# Edits to a minibinder against a SnoaL-like domain-containing protein

The target was a SnoaL-like domain-containing protein.

Target sequence: MSNTVSTLLLRNLHDVFGEIDPTRRRAAIDEIFHEDAVFCDPKGGIFRGRDEIDRIATVIKASHPDFHYQPISQPEEMGDGGRVRWVSGSPGKPPAYAGTDFAIVRDGKIAAVYLFFDDLPN

Starting binder sequence: MTARERRAEIRELRRELRILKYSLRIYQLEYANGAGAMAEEIADTKEEMRVSRRRLRELEAEDRAASQ

This is the structural model for those sequences.
Amino acid sequence: MSNTVSTLLLRNLHDVFGEIDPTRRRAAIDEIFHEDAVFCDPKGGIFRGRDEIDRIATVIKASHPDFHYQPISQPEEMGDGGRVRWVSGSPGKPPAYAGTDFAIVRDGKIAAVYLFFDDLPN
Amino acid sequence: MTARERRAEIRELRRELRILKYSLRIYQLEYANGAGAMAEEIADTKEEMRVSRRRLRELEAEDRAASQ
Repeated sequence: MSNTVSTLLLRNLHDVFGEIDPTRRRAAIDEIFHEDAVFCDPKGGIFRGRDEIDRIATVIKASHPDFHYQPISQPEEMGDGGRVRWVSGSPGKPPAYAGTDFAIVRDGKIAAVYLFFDDLPN
Repeated sequence: MTARERRAEIRELRRELRILKYSLRIYQLEYANGAGAMAEEIADTKEEMRVSRRRLRELEAEDRAASQ
């Protein structure tokens, strides 16, 4: 049960992109991503390995230090993969973004994440 | 703050609280399935809900007083 696809999807939202402290964020990346994992963003960026994933997460957090990332649907699992829908924004304000993360998991760690932006929910 | 701004913030807080309730339920289900790591997510979500509910109650009281 530990390190299910659902757990890893949710930890990525809260413990990586929701974590302002760079030391805690890097520790979470080390725990949940494979050393050769890839992160693909909707602008065509491909980030390979924990150092590059940490770098892009740091850039994203620097752009929006107070953003939290909240799941808005139950994670869905299918085989070794799964997805979760989320919103992000400043606490107490309307969400600024919505998206879906699709992840592929191998041996209890994320092997790949594909980030999609969605229309904001009503 | 104007009456329009206050009512807009009330609507935003109500929307935020609906989202927080969904997120909390999602984290709690995962926790019940054995994901102890969700404990921090649950605690953080509950704290954010308390803060938002307090602000909402304050604004609702101000809105009632302004309509007197």

All structures and binding effects described here were predicted by computation, and none was measured in an experiment.

## Round 1: Glu48Asn

Glu48Asn, in the binder's second helix, was predicted to stabilize the complex, and the variant became the current lead. Both the old glutamate and the new asparagine formed a hydrogen bond to target His68, so the edit kept that link with a shorter, uncharged side chain. Elsewhere, binder Arg15 gained contact with target Pro95, while binder Ala35 lost contact with target Thr7. A neutral amide may suit this site better than a carboxylate, which is costly to strip of water, although the contacts did not establish the cause.

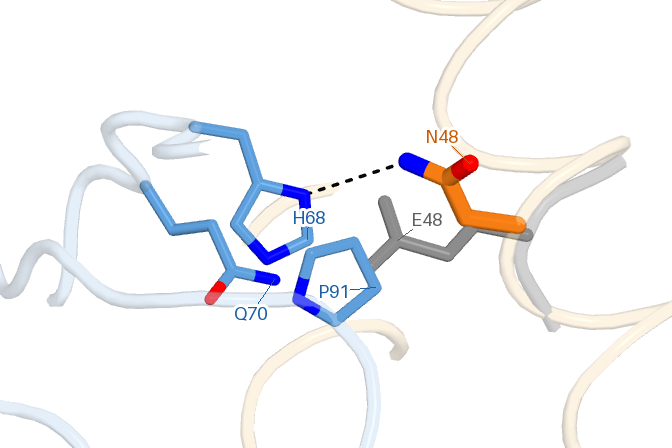
Glu48Asn near target His68, Gln70 and Pro91, with the old side chain in gray, the new one in orange and target residues in blue. Only one of the repeated predictions is pictured each time, with dashes for its possible hydrogen bonds; a bond that most other predictions lack is treated as absent in the text.

## Round 2: Ser23Phe

In the first helix, Ser23Phe was predicted to destabilize the complex severely and was discarded. Binder Ser23 had rested against target Pro71 and formed a hydrogen bond to its backbone. With phenylalanine there, the binder could not be placed reliably on the target. The ring cannot make the serine's hydrogen bond and was probably too bulky for so close an approach.

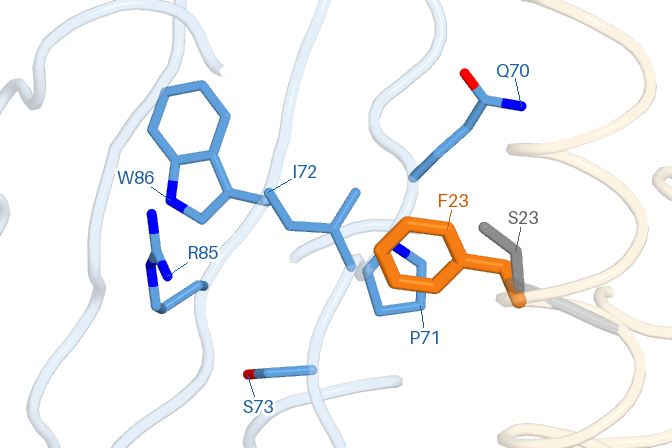
Ser23Phe, with the variant laid onto the earlier design's pose, beside target Gln70, Pro71, Ile72 and Ser73.

## Round 3: Glu16Tyr

A large predicted stabilization followed Glu16Tyr in the first helix, and the edit joined Glu48Asn in the current lead. The glutamate had formed a hydrogen bond to the backbone of target Gly92, whereas the tyrosine lay against Lys93 and Pro95 of the same loop. Binder Glu9 also gained contact with target Pro94, and binder Leu13 with target Lys93 and Pro94.

Aromatic rings pack well against proline and the hydrocarbon part of lysine. The broader fit along this loop plausibly outweighed the losses, in which binder Arg15, Ile19 and Glu30 parted from target Pro95, Gln70 and Thr4, respectively.

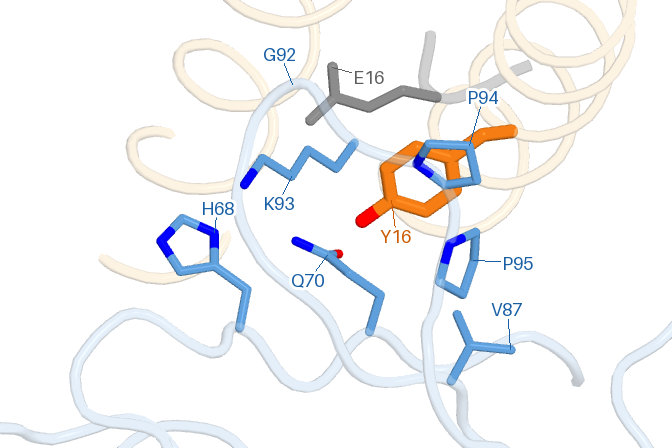
Glu16Tyr with target Val87 and the loop from Gly92 to Pro95.

## Round 4: Glu30Phe

Glu30Phe left the predicted stability essentially unchanged and was not kept. Binder Glu30, late in the first helix, had formed hydrogen bonds to the side chain and backbone of target Thr7 and touched Leu10. Phenylalanine instead spread across target Ser6, Thr7, Leu10 and Pro75, while binder Ile26 lost its contact with Leu10. The added packing appeared to do no more than offset what was given up.

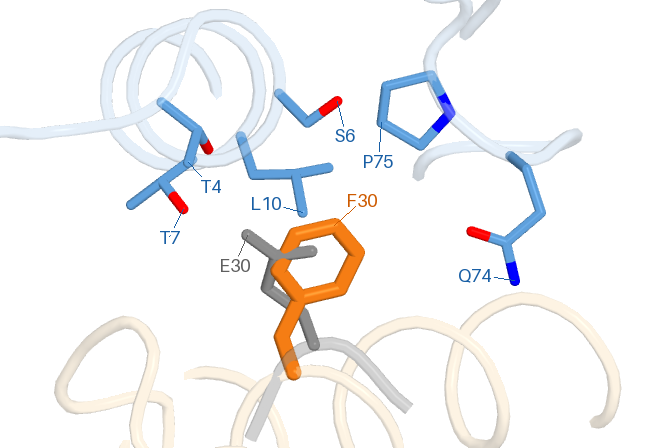
Glu30Phe among target Ser6, Thr7, Leu10 and Pro75.

## Round 5: Glu30His

At the same position, Glu30His was predicted neither to stabilize nor to destabilize the complex appreciably, so the current lead retained glutamate. Histidine stayed against target Leu10 without the hydrogen bonds to Thr7, and binder Arg55 gained contact with target Gly92. Those bonds seemed to offer little net benefit, perhaps because water could satisfy the same groups.

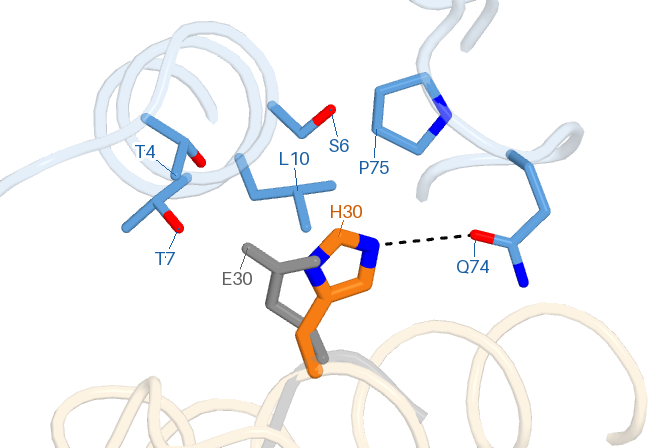
Glu30His beside target Thr4, Thr7 and Leu10.

## Round 6: Glu12Gly

Glu12Gly, in the first helix, was predicted to stabilize the complex and was carried forward. The glutamate had leaned on target Pro94, while glycine only grazed Pro94 and Pro95. Nearby positions gained contacts: binder Leu13 reached target Gly92, and binder Tyr16 and Ile19 both reached target Val87. Binder Glu30 lost its hydrogen bond to the backbone of target Thr7.

Glycine usually weakens a helix, so the benefit was probably indirect. Removing the side chain may have let the neighboring hydrophobic residues settle closer to the target.

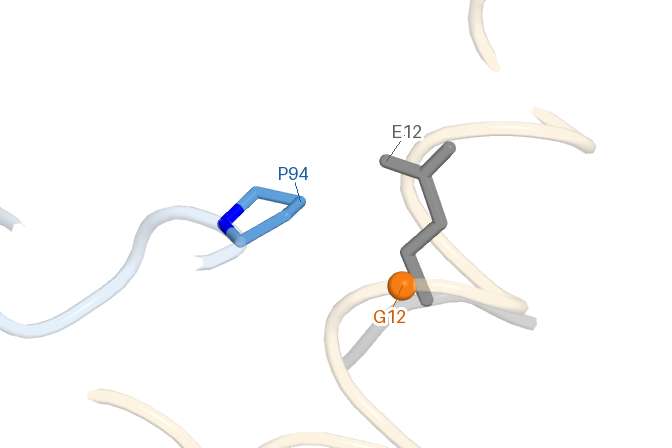
Glu12Gly next to target Pro94.

## Round 7: Tyr22Val + Glu41Ala

Together, Tyr22Val + Glu41Ala were predicted to stabilize the complex, and both entered the current lead. In the first helix, binder Tyr22 had only brushed target Ile72, and valine was similarly peripheral to Ile72 and Ser73. In the second helix, binder Glu41 had lain against target His14 with its negative charge close to that of target Asp15. Alanine preserved the His14 contact without the charge.

Binder Glu30 also gained packing against target Ser6 and Thr7 and recovered its bond to the Thr7 backbone. Relief of charge repulsion was a plausible source of the improvement, but neither edit was tested alone, so neither could be credited.

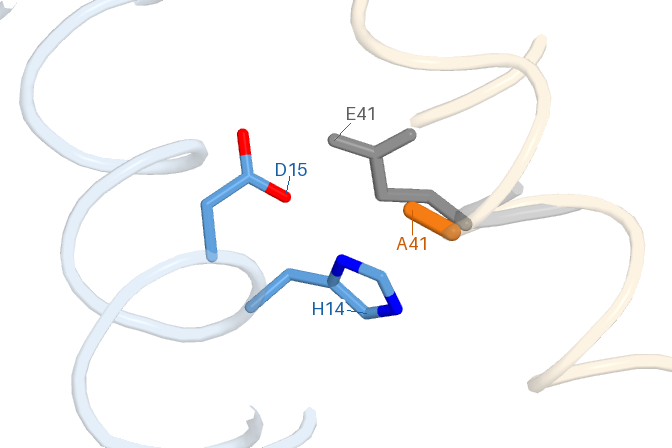
Glu41Ala beside target His14 and Asp15.

## Round 8: Leu13Ala

The complex was predicted to be destabilized by Leu13Ala, and leucine was retained. From the first helix, binder Leu13 had covered target Gly92, Lys93 and Pro94, whereas alanine made no persistent contact. Binder Glu9 also lost target Pro94, and binder Tyr16 and Ile19 lost target Val87.

New contacts from binder Tyr16 to target Lys93 and from binder Tyr27 to the backbone of target Tyr69 did not make up the difference. The leucine's nonpolar reach likely helped to seat this stretch of helix on the loop.

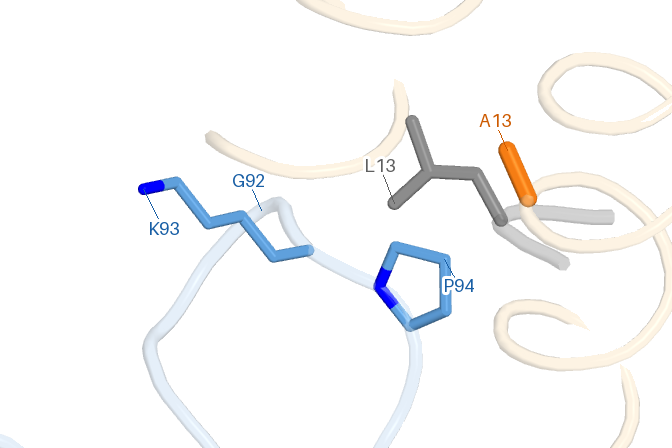
Leu13Ala facing target Gly92, Lys93 and Pro94.

## Round 9: Asp44Leu + Val51Phe

Asp44Leu + Val51Phe, both in the second helix, were predicted to destabilize the complex strongly and were dropped. Binder Asp44 had touched target His14 and formed a hydrogen bond to it, while leucine contacted target His68 and Gln70 instead. At binder position 51, valine and phenylalanine each rested on target Pro91. The penalty could have come from losing the polar link to His14, from accommodating a larger residue at Pro91, or from both.

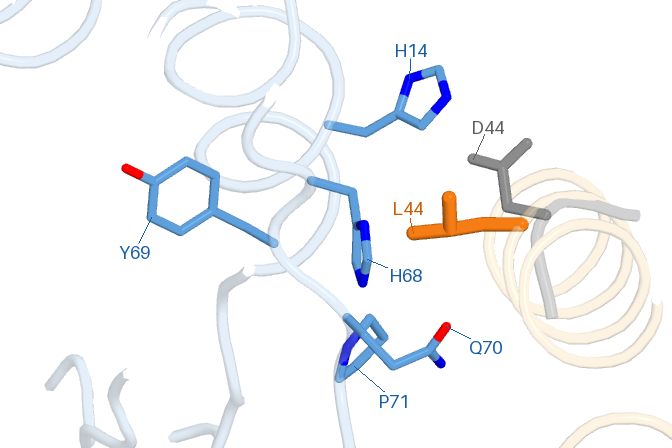
Asp44Leu, with the old binder laid onto the new pose, near target His14, His68 and Gln70.

## Round 10: Arg15Thr + Glu30Asn

Predicted stability held steady with Arg15Thr + Glu30Asn, and neither first-helix edit was adopted. Binder Arg15 had contacted Pro121 and Asn122 at the target's C-terminus, and threonine kept only Asn122. Asparagine at binder position 30 retained target Leu10 but gave up the contacts with Thr4, Ser6 and Thr7. Binder Asp44 also stopped packing against target His14. Unless the edits had opposing effects, these contacts probably contributed little.

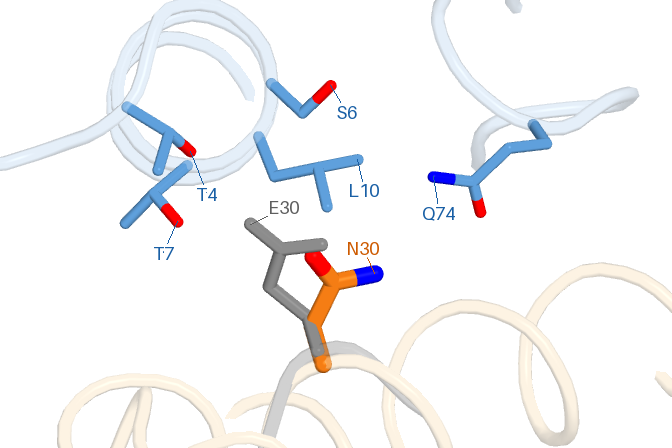
Glu30Asn with target Thr4, Ser6, Thr7 and Leu10.

## Round 11: Arg55Phe

Arg55Phe, in the second helix, had no clear effect on predicted stability, and the current lead stood. Arginine and phenylalanine both touched target Gly92. A glycine offers little surface for a ring to bury, which may explain why exchanging a charged side chain for an aromatic one brought no advantage.

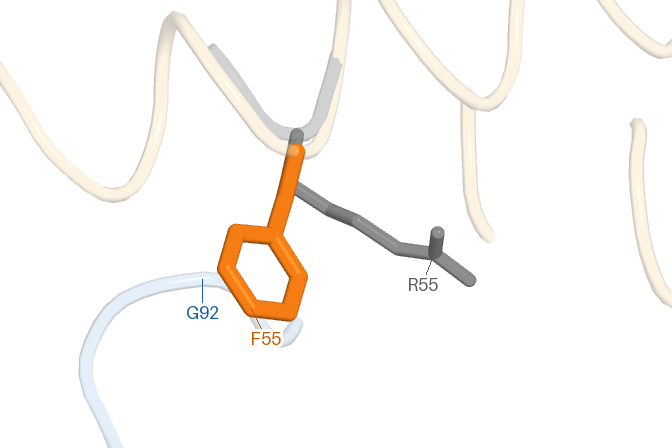
Arg55Phe next to target Gly92.

## Round 12: Tyr16Val

Tyr16Val was predicted to destabilize the complex sharply, so tyrosine stayed. Binder Tyr16 had spanned target Val87 and Pro95, whereas valine reached only Pro95. A new contact between binder Val22 and target Ile72 did not compensate. Since both glutamate and valine fared much worse than tyrosine here, the site appeared to reward the size and flat face of the ring, which a small hydrophobic residue could not supply.

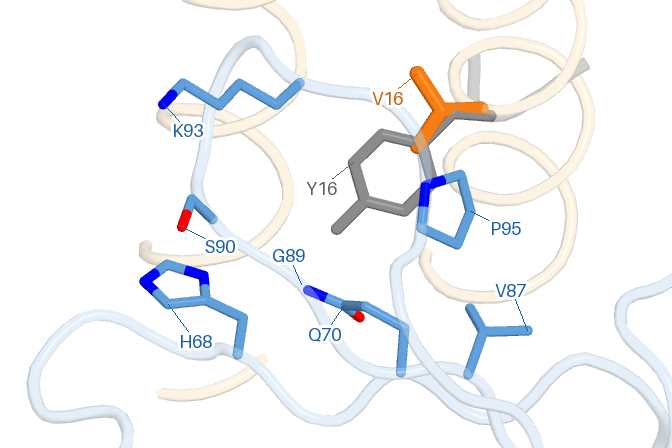
Tyr16Val near target Val87, Lys93 and Pro95.

## Round 13: Glu30Asp

Glu30Asp was predicted to be neutral for stability and was not carried forward. The shorter acid kept a hydrogen bond to target Thr7 and still lay against Thr7 and Leu10. It lost the contact with target Ser6 and the bonds to Thr4 and the Thr7 backbone. As with phenylalanine, histidine and asparagine, the contacts at this position changed while the outcome hardly moved, suggesting a tolerant site.

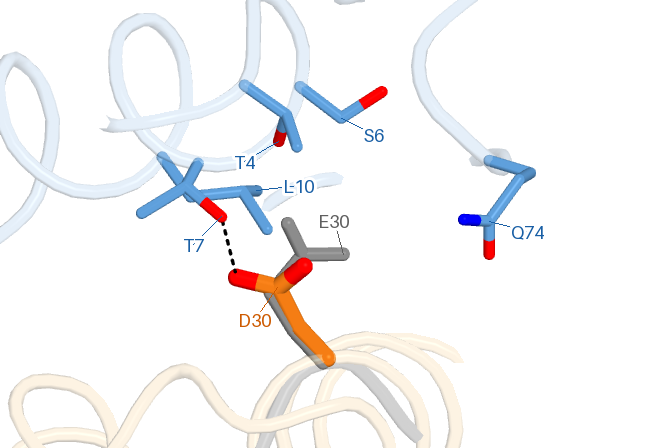
Glu30Asp beside target Thr4, Ser6, Thr7 and Leu10.

## Round 14: Ser23Tyr

A large predicted destabilization resulted from Ser23Tyr, which was rejected. In the current lead, binder Ser23 fitted against target Gln70 and Pro71 and formed a hydrogen bond to the Pro71 backbone. The tyrosine variant gave no trustworthy arrangement of the complex, echoing phenylalanine in round 2. Tyrosine carries a hydroxyl, as serine does, but at the far end of a ring for which there was probably no room.

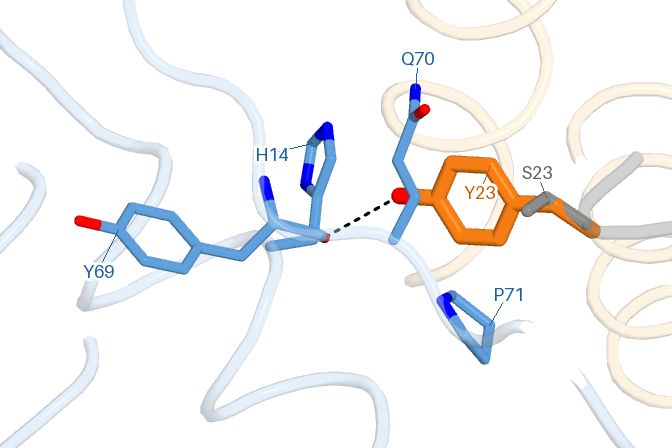
Ser23Tyr with target His14, Tyr69, Gln70 and Pro71.

## Round 15: Glu9Tyr

With Glu9Tyr, early in the first helix, the complex was predicted to be about as stable as before, and glutamate was kept. Binder Glu9 had touched only target Pro94. Tyrosine retained that contact, added target Lys93 and formed a hydrogen bond to the backbone of Gly92. The contacts did not explain why these additions brought no gain.

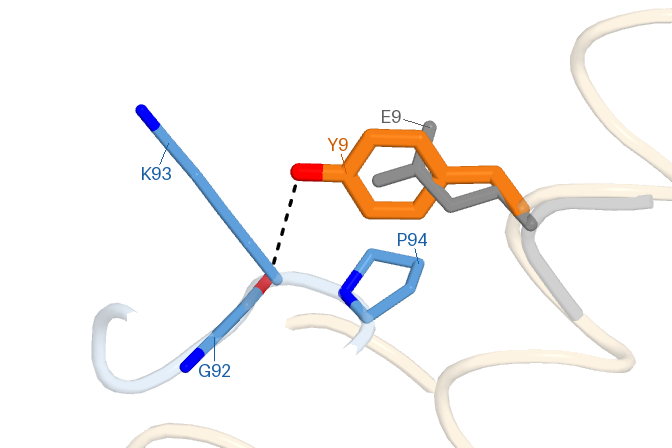
Glu9Tyr alongside target Gly92, Lys93 and Pro94.

## Round 16: Ser52Asn + Asp63Glu

The second-helix pair Ser52Asn + Asp63Glu made no appreciable difference to predicted stability and was set aside. Binder Ser52 had formed a hydrogen bond to the backbone of target Gly92, whereas asparagine simply lay against that residue. Binder position 63 had no lasting contact with the target as either acid. Binder Leu13, Ile19 and Asn48 lost contact with target Gly92, Val87 and Pro91, respectively, and it was unclear why these losses carried no penalty.

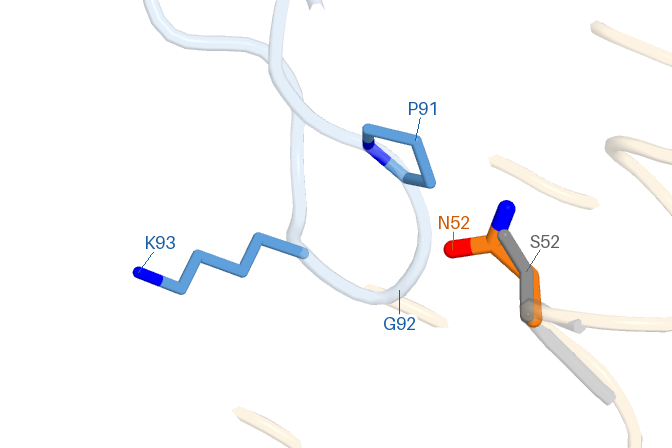
Ser52Asn near target Pro91, Gly92 and Lys93.

## Glu12Gly + Glu16Tyr + Tyr22Val + Glu41Ala + Glu48Asn

The best design in the series was the lead established in round 7, which carried these five edits. It was predicted to form a far more stable complex than the starting binder, and its interface was modelled with confidence.

Final binder sequence: MTARERRAEIRGLRRYLRILKVSLRIYQLEYANGAGAMAEAIADTKENMRVSRRRLRELEAEDRAASQ

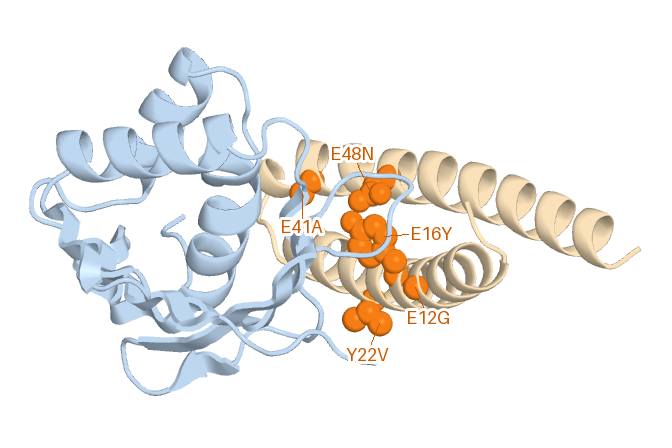
The whole final complex, with the target in pale blue, the binder in pale orange and the side chains that differ from the start as orange spheres.

## What the predictions favored against this target

The predictions favored substantial nonpolar side chains where the binder's first helix met target Val87 and the loop from Gly92 to Pro95. Tyrosine was strongly preferred at binder position 16, and leucine was preferred to alanine at 13. Beside them, glycine did better than glutamate at 12, possibly by making room. Position 23 favored the small serine bonded to the backbone of target Pro71. Binder Ile19, Ile26, Tyr27 and Met38 supplied further packing, between them covering target Leu10, Pro71 and Val87, but their importance was not tested.

On the second helix, the favored design had a neutral asparagine at 48 near target His68, an alanine at 41 against target His14, and an aspartate at 44 bonded to the same histidine. The evidence for Ala41 and Asp44 came only from paired edits and was shared with binder Val22 and Val51, respectively. Binder positions 9, 30 and 55 accepted the substitutions tried without predicted benefit, as did 15, 52 and 63 within pairs.

The predictions argued most clearly against placing an aromatic ring at binder position 23, shrinking the side chains at 13 or 16, and combining leucine at 44 with phenylalanine at 51. More tentatively, they argued against an acidic binder residue beside target Asp15.